# Side-chain replacements in an antibody Fv directed at Alba

A helical surface that places hydrophobic side chains beside lysine and arginine poses a mixed chemical problem: a binder must bury carbon while leaving charged groups either solvated or paired. An antibody Fv met such a site on the DNA/RNA-binding protein Alba from the DPANN group. All structures and binding outcomes described here were computed, not measured.

Target sequence: MPENKPENDNVVLIGKKPTIGYVLAVLTQLSQGAKEVVIRARGKQIARAVTVLELLKRKYRPDIKTKSITTSTEDVPKEDGKVTKVSAIEIIVEA

Starting Fv: VH: EVQLVESGGGLVQPGGSLRLSCAASGFTLSNYAMHWVRQAPGKGLEWVASILPSGSFTYYADSVKGRFTISADTSKNTAYLQMNSLRAEDTAVYYCARELDLESLYFDYWGQGTLVTVSS VL: DIQMTQSPSSLSASVGDRVTITCRASQSIGNYVAWYQQKPGKAPKLLIYSDSYLQSGVPSRFSGSRSGTDFTLTISSLQPEDFATYYCQQHYRLPSTFGQGTKVEIK

Modelled complex:
């Protein structure tokens, strides 16, 4: 399977790579006909997810609509076997 | 040291074609958004075209859309502007410019410019 | 498209003068204004971005400010090397647009 293929066709998971890569991933999904794109991030990557949304709305696709922004707390296992709580965000944009 | 060097300008008749080059050094061009900005003689600056990193998306001013094509060749670290169906109003000095980062659309480095004259 | 209306189109000033150049955006654009200096036969040079942040290597006599959609470039004490044409640019979104320029000439 190609290394650069998105995990789900309409889901972009925000990690530690440069912000432009995630903007391009969202633009690619939209250019391929996706009606919605789901942007997800945890912890410190939440700020990058919001930056991706704002760049899309301002610079690249001012015509998109923000369908929803939801926040949650997720359990993440640690190396010591314990579970820690992290914040998460899900942003849904539609063409 | 970051440098941008444009070439390919010259005199061309209306309806003609020309290809401009922007050779980059001191940075990897495909990691940046690159732009063409033109300036007609005695006039102000006009944004013309943009190409996002790795050539993934392109954008054009309405005045050139359908006639001009921006591209990049990563192996040569060079951006291009293919100009077709040229008109007298396309006469200008053409600058290539680098966008500093993704959250901005301002240009930290510019080439020296190359003159395109479209005249009978 | 976002229009940038720059004034004045030209001004005459002496070395040591305080010079003020204004741009007005046709809509709200936050602080997304850059200022460029251009000398004859040369490419524009970035002075200020995000309305008030000084580009590295630019003298502190240059400053920028904003009031709503009105943006101002100020040169606190004009120097001989500051005689040039100045452009504002909205860097809010594409198509990016420039003011028509202000030529600062020796009085």
């Amino acid at each position: 399977m190609p290394e650069n293929k998105p995990e789900n066709d309409n889901v972009v998971l925000i990690g530690k790579k440069p912000t432009i890569g995630y903007v391009l991933a969202v633009l690619t999904q939209l250019s391929q006909g996706a009606k919605e794109v789901v942007i997800r991030a945890r912890g410190k990557q939440i700020a990058r997810a919001v930056t991706v949304l704002e760049l899309l709305k301002r610079k690249y696709r001012p015509d998109i609509k923000t369908k929803s922004i939801t926040t949650s707390t997720e359990d993440v296992p640690k190396e010591d076997g314990k579970v820690t709580k992290v914040s998460a965000i899900e942003i849904i944009v539609e063409a | 040291e970051v440098q941008l060097v444009e070439s390919g300008g010259g005199l061309v008749q209306p309806g003609g074609s020309l290809r401009l080059s922007c050779a980059a050094s001191g940075f990897t061009l495909s990691n940046y958004a690159m732009h063409w900005v033109r300036q007609a003689p005695g006039k102000g600056l006009e944004w013309v075209a943009s190409i996002l990193p790795s050539g993934s998306f392109t954008y054009y001013a309405d005045s050139v859309k359908g006639r001009f094509t921006i591209s990049a060749d990563t192996s040569k670290n060079t951006a291009y502007l293919q100009m077709n169906s040229l008109r007298a109003e396309d006469t200008a000095v053409y600058y290539c410019a680098r966008e500093l980062d993704l959250e901005s659309l301002y240009f930290d480095y510019w080439g020296q410019g190359t003159l395109v004259t479209v005249s009978s | 498209d976002i229009q940038m209306t720059q004034s004045p189109s030209s001004l005459s000033a002496s070395v040591g003068d305080r010079v003020t150049i204004t741009c007005r955006a046709s809509q709200s654009i936050g602080n997304y204004v850059a200022w460029y200096q251009q000398k004859p036969g040369k490419a524009p040079k970035l002075l200020i971005y995000s309305d008030s942040y000084l580009q590295s290597g630019v003298p502190s006599r240059f400053s920028g400010s904003r009031s709503g959609t009105d943006f101002t470039l100020t040169i606190s004490s004009l120097q001989p090397e500051d005689f040039a044409t100045y452009y504002c640019q909205q860097h809010y979104r594409l198509p990016s647009t420039f003011g028509q320029g202000t030529k600062v000439e020796i009085k």

Numbering is sequential along each chain. Binder residues are marked VH or VL, and unmarked residues belong to Alba. Each trial modified the best design so far, called the baseline, which changed only where stated.

## The VH loops

Trial 1 combined VH N31S and VH L100E, at positions with no stable contact with Alba. Predicted binding stayed about where it was. Neither new residue engaged the target, which probably explains the tolerance.

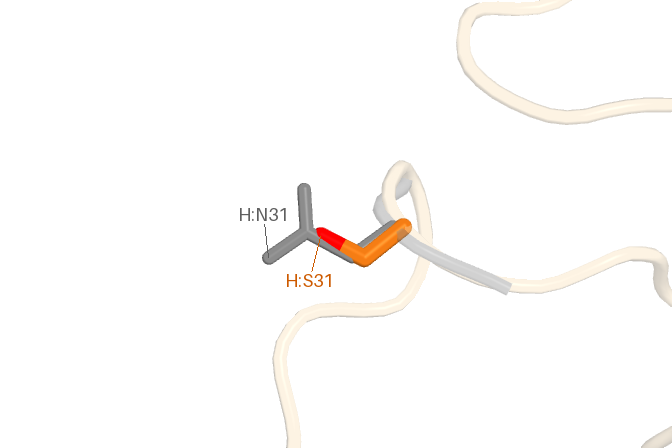
VH N31S, with the old side chain gray and the new one orange; target residues, blue in other close-ups, are too distant to appear. These views use one predicted model apiece and draw its polar contacts as dashes; some don't hold up in repeat predictions, and the text doesn't count them.

Trial 2 made VH P53R, VH L102Y and VH L105I. The proline had grazed I20 and L24, VH L102 had contacted I20 and hydrogen-bonded to K59 through its backbone, and VH L105 had rested against K59. With these replacements, computed binding came out about equal to the baseline. The arginine lay against L24, the tyrosine added a backbone bond to Y60, and the former leucine contacts persisted. Additional contacts thus brought no evident net benefit.

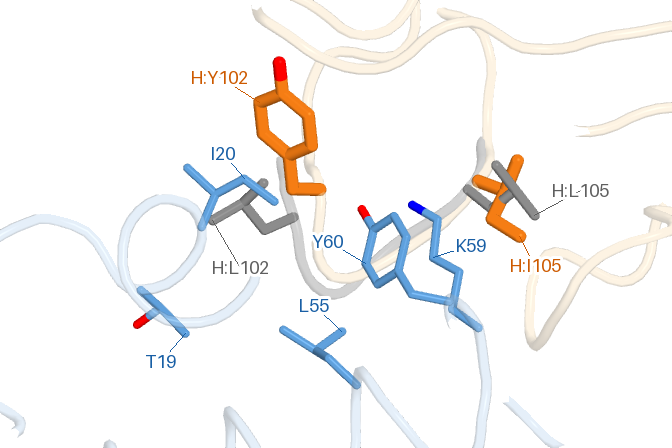
VH L102Y and VH L105I with Alba T19, I20, L55, K59 and Y60.

Trial 3 introduced VH A33Q, VH S54I and VH S56G. Of the old residues, only VH S56 had reached Alba, brushing L24. The predicted direction of binding was upward, and the variant became the baseline. The glutamine hydrogen-bonded to K59 and Y60, the isoleucine covered L24, and the glycine made no stable contact. Matching polar and nonpolar groups with their own kind plausibly helped, although no replacement was isolated.

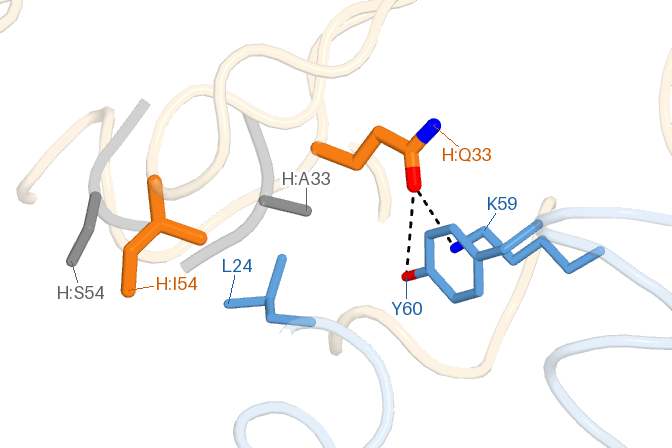
VH A33Q and VH S54I with Alba L24, K59 and Y60.

## The aromatic contacts and their neighbours

Trial 4 combined VH F57D, VL Y92D and VL R93K. The phenylalanine had covered L24 and L27, while both VL residues had contacted R58, the tyrosine also through a backbone hydrogen bond. Modelled with Alba, the variant seemed a far weaker binder and had no reliable placement. A carboxylate facing two leucines was a plausible liability, but the other replacements may have contributed.

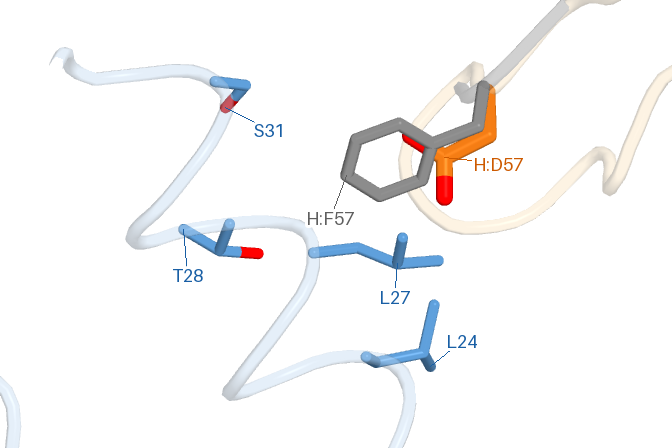
VH F57D, laid onto the baseline pose, with Alba L24, L27, T28 and S31.

Trial 5 tested VL Y92Q alone, replacing the ring that lay against R58. The change was predicted to be roughly affinity-neutral. Glutamine lost that packing but kept the backbone bond, while VL L94 gained a backbone-to-backbone bond with R58 and contact with K59. The ring therefore appeared dispensable, perhaps because the loop compensated.

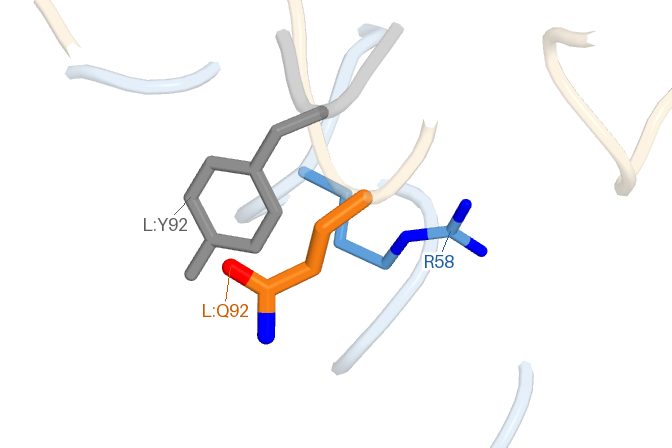
VL Y92Q beside Alba R58.

Trial 6 made VH F57I, VL Y32V and VL Y92N, replacing the ring over L24 and L27 and two rings against R58. The computed strength of binding shrank sharply, and no dependable complex emerged. Isoleucine and valine are hydrophobic, so the loss may have reflected the reach and flat shape of the missing rings, though the asparagine could also have mattered.

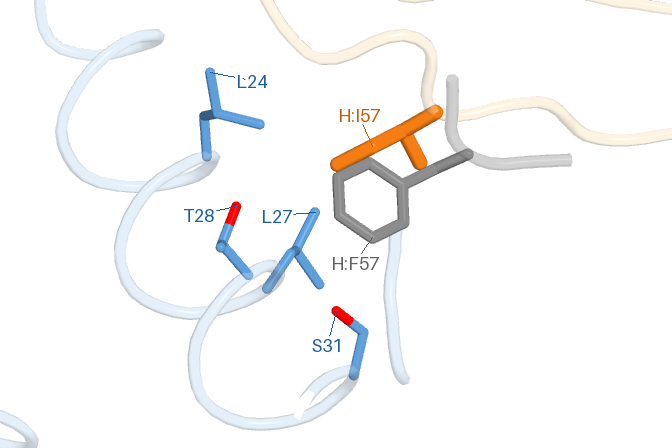
VH F57I with Alba L24, L27, T28 and S31.

Trial 7 introduced VH Q33L, VH L102Y and VL Y32W. Both VH residues had hydrogen-bonded to K59 and Y60, the leucine also touching I20, and VL Y32 had contacted R58. Predicted binding fell steeply, leaving the new contacts uncertain. VH L102Y had been tolerated in trial 2, in a different setting, so the loss of glutamine's amide or the bulk of tryptophan seemed likelier causes.

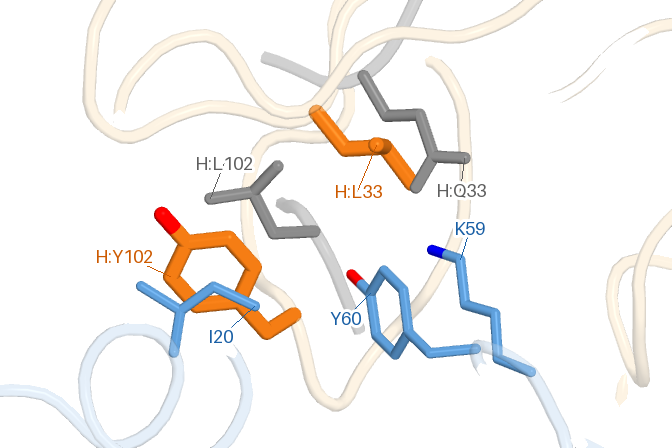
VH L102Y and VH Q33L with Alba I20, K59 and Y60.

Trial 8 paired VH Y59N with VH L105Q. The tyrosine had leaned on Y60 and bonded to its backbone, and the leucine had lain along K59. With this pair, modelled binding came out far weaker than the baseline, and the Fv could not be placed reliably. The amides presumably substituted poorly for surfaces suited to a ring and to lysine's hydrocarbon stem.

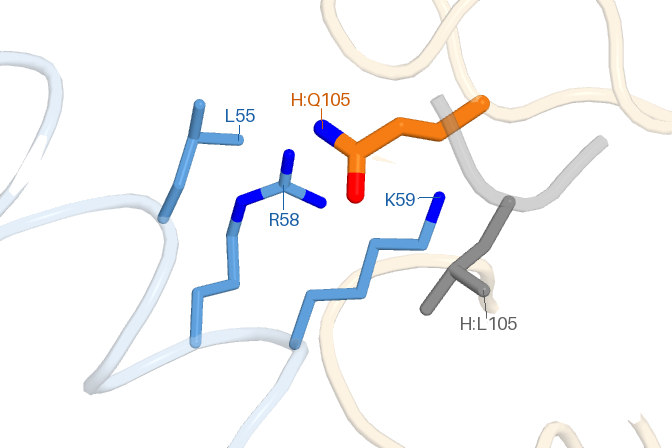
VH L105Q, laid onto the baseline pose, with Alba L55, R58 and K59.

## CDR-L3 and the VH loops around R58, K59 and Y60

Trial 9 tested VL R93K alone, where arginine had contacted R58. Predicted binding showed no clear movement in either direction. Lysine, also long and cationic, kept the contact, suggesting that this replacement had not by itself caused the loss in trial 4.

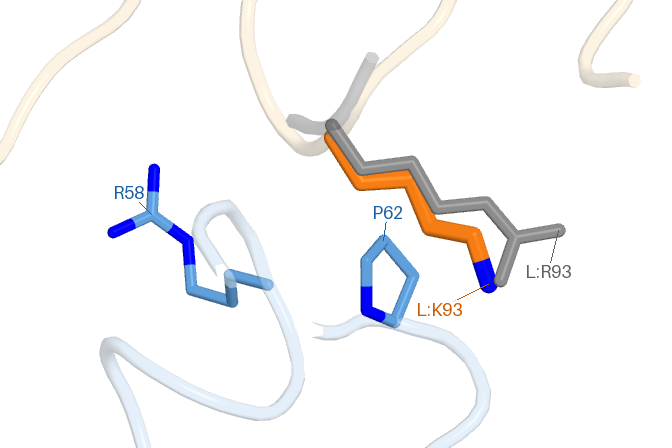
VL R93K with Alba R58 and P62.

Trial 10 combined VH D101S, VH S104T and VL L94S. The aspartate had lacked stable contacts, the serine's backbone had bonded to K59, and the leucine had only skimmed R58 and K59. In the modelled complex the variant seemed a stronger binder, and it became the baseline.

VH S101 and VH T104 both bonded to K59 through their backbones. VL S94 formed a backbone-to-backbone bond with R58, bonded to the K59 backbone and nestled against that residue. The bonds from VH Q33 to Y60 and from VH E103 to R58 disappeared. Together, the replacements may have fitted both loops more closely around K59.

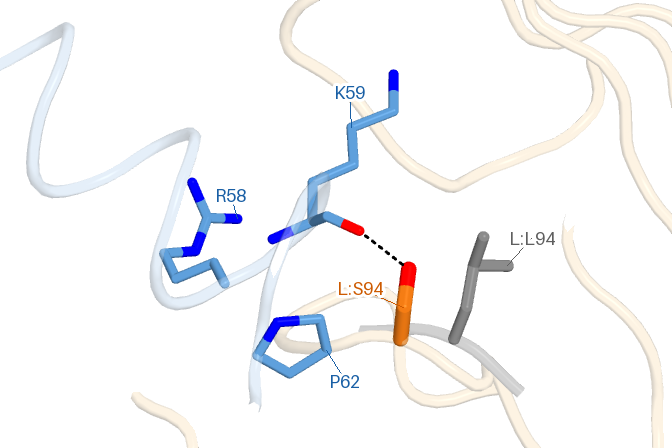
VL L94S with Alba R58, K59 and P62.

Trial 11 made VH L52M and VH Y59L. The leucine had touched L24 and Y60, and the tyrosine had both contacted and hydrogen-bonded to Y60. The pair was predicted to reduce affinity. Methionine additionally reached I20, but VH L59 met P62 instead of Y60, and VH S101 lost its bond to K59. As in trial 8, removing the tyrosine's ring and hydroxyl was a plausible cost.

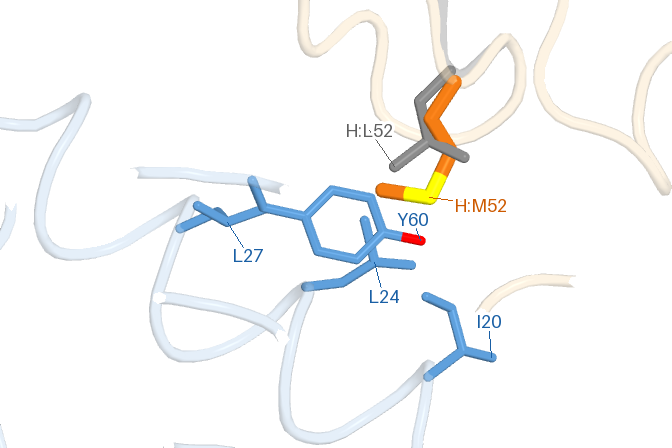
VH L52M with Alba I20, L24, L27 and Y60.

## CDR-H3 and its surroundings

Trial 12 introduced VH E103D, VL Y92K and VL R93G. The glutamate had rested on L55, the tyrosine's backbone had bonded to R58, and the arginine had lain against R58. The expected strength of binding shrank. The first two contacts survived, but glycine scarcely reached R58. Although VH Q33 regained its bond to Y60, VH S101 and VH T104 lost theirs to K59, and VL Y32 left R58. Shorter side chains or glycine's flexibility may have unsettled the loops.

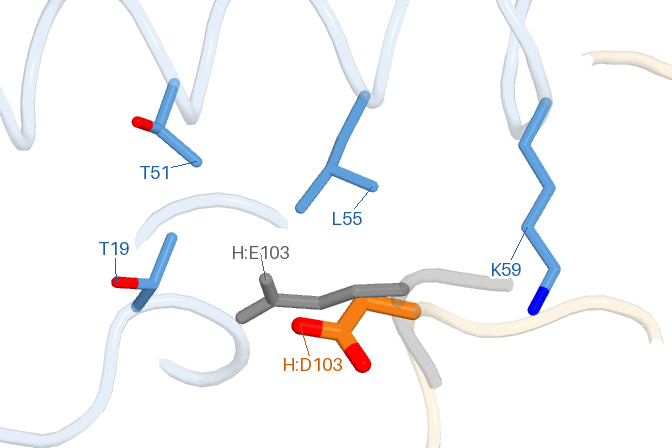
VH E103D with Alba T19, T51, L55 and K59.

Trial 13 combined VH E99R, VH L102N and VH E103Y. The old residues had supplied, respectively, a salt bridge to K59, contact with I20 plus backbone bonds to K59 and Y60, and contact with L55. Predicted binding dropped sharply, with no trustworthy bound arrangement. Charge reversal beside K59 was a likely cause, though it could not be separated from the other changes.

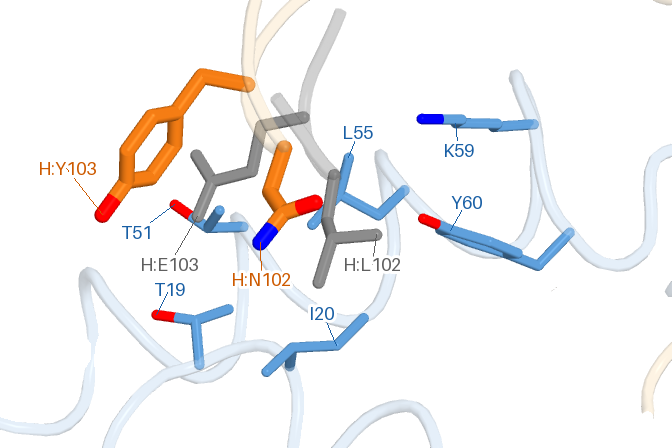
VH E103Y and VH L102N, laid onto the baseline pose, with Alba residues including I20, L55, K59 and Y60.

Trial 14 tested VH L100H, where leucine had no stable target contact. With histidine, computed binding came out stronger, and the variant became the baseline. Histidine made no stable contact either, so the contacts did not explain the gain.

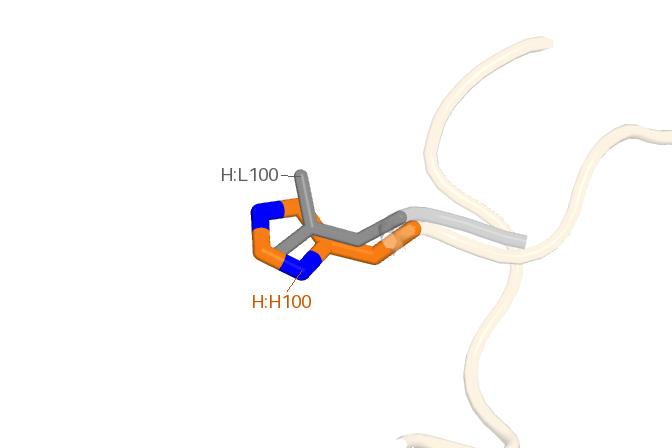
VH L100H, with no Alba residue near enough to be drawn.

Trial 15 made VH L105E, VL Y32D and VL H91E. The leucine had contacted K59, the tyrosine had contacted R58, and the histidine's backbone had bonded to R58. The predicted direction of binding was downward. Yet VH E105 and VL D32 both formed salt bridges with R58, and the K59 contact and backbone bond remained, although VL R93 no longer lay against R58. Desolvating and clustering the carboxylates may have cost more than the ion pairs returned.

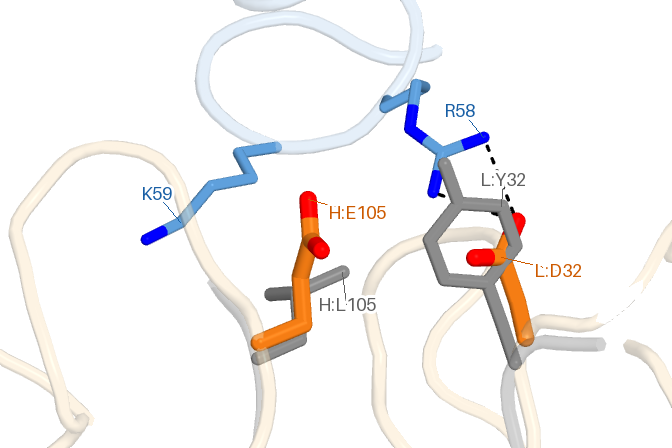
VH L105E and VL Y32D with Alba R58 and K59.

Trial 16 introduced VH G55Y, VH F57H and VH E103T. The glycine had grazed L24, the phenylalanine had covered L24 and L27, and the glutamate had touched L55. The modelled variant seemed a far weaker binder. Tyrosine reached L24, threonine kept L55, and VL Y92 gained packing against R58, but histidine held only L27 and VH I54 lost L24. Disturbed coverage of the leucine patch was a possible explanation.

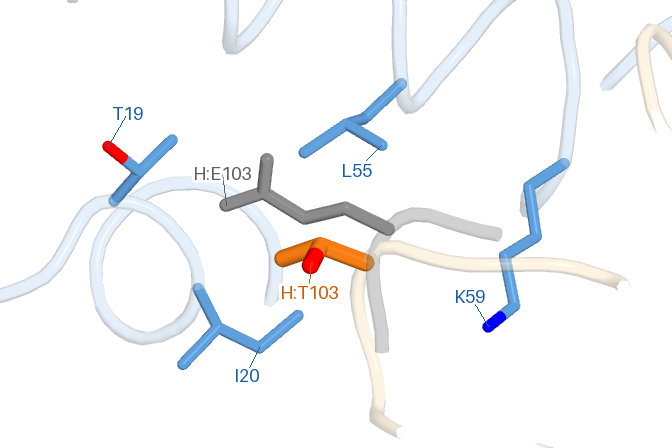
VH E103T with Alba T19, I20, L55 and K59.

Trial 17 paired VH L105I with VL S96A. The leucine had lain against K59, while the serine had no stable contact. The pair was predicted to enhance affinity and was carried forward. Isoleucine still touched K59 and alanine remained unengaged, so the contacts offered no explanation. VH L105I had also appeared in the neutral trial 2, and neither replacement could be credited alone.

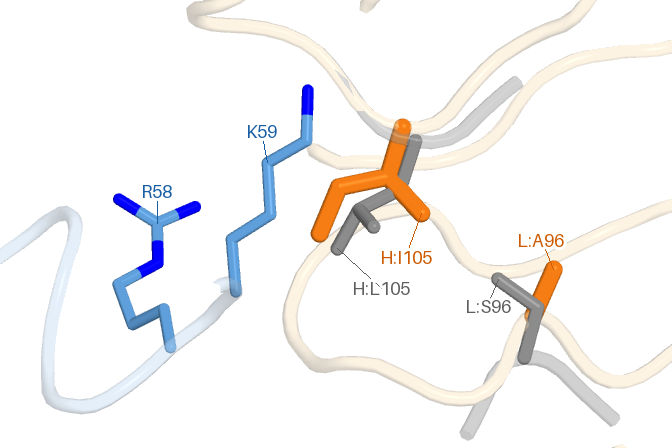
VH L105I and VL S96A with Alba R58 and K59.

## The whole interface

The best design came from trial 17. It carried A33Q, S54I, S56G, L100H, D101S, S104T and L105I in VH, and L94S and S96A in VL. Its predicted binding was far better than that of the starting Fv, with moderate confidence in the modelled interface.

Final Fv: VH: EVQLVESGGGLVQPGGSLRLSCAASGFTLSNYQMHWVRQAPGKGLEWVASILPIGGFTYYADSVKGRFTISADTSKNTAYLQMNSLRAEDTAVYYCAREHSLETIYFDYWGQGTLVTVSS VL: DIQMTQSPSSLSASVGDRVTITCRASQSIGNYVAWYQQKPGKAPKLLIYSDSYLQSGVPSRFSGSRSGTDFTLTISSLQPEDFATYYCQQHYRSPATFGQGTKVEIK

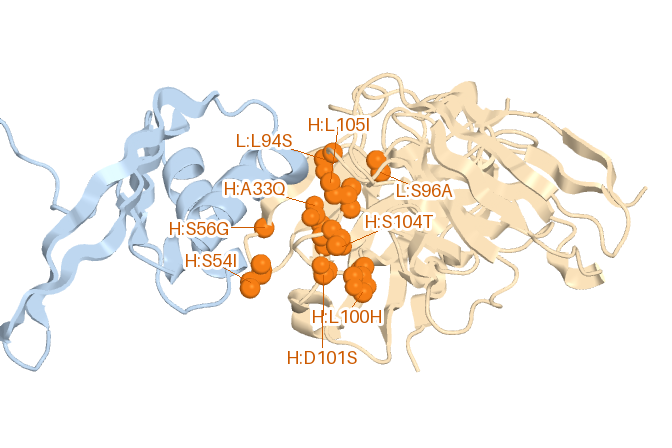
The final complex, with Alba pale blue, the Fv pale orange and side chains that differ from the start as orange spheres.

The predictions favored hydrophobic cover for I20, L24, L27 and Y60, supplied by aliphatic VH L52, VH I54 and VH L102 and aromatic VH F57 and VH Y59. Around K59 they favored acidic VH E99, aliphatic VH I105, and small polar residues at VH 101, VH 104 and VL 94, where hydrogen bonds involved the backbone. VH E103 rested on L55, while R58 was met by the VL Y32 ring, a long side chain at VL 93 and the backbone of VL 92. Glutamine at VH 33 accompanied a predicted gain and histidine at VH 100 produced one, although neither was among the final contacts.

The predictions disfavored combinations that replaced VH F57, VH Y59 or VL Y32, reversed the charge of VH E99, put glycine at VL 93, or crowded acids around R58. Each of these cautions rests on replacements made together with others.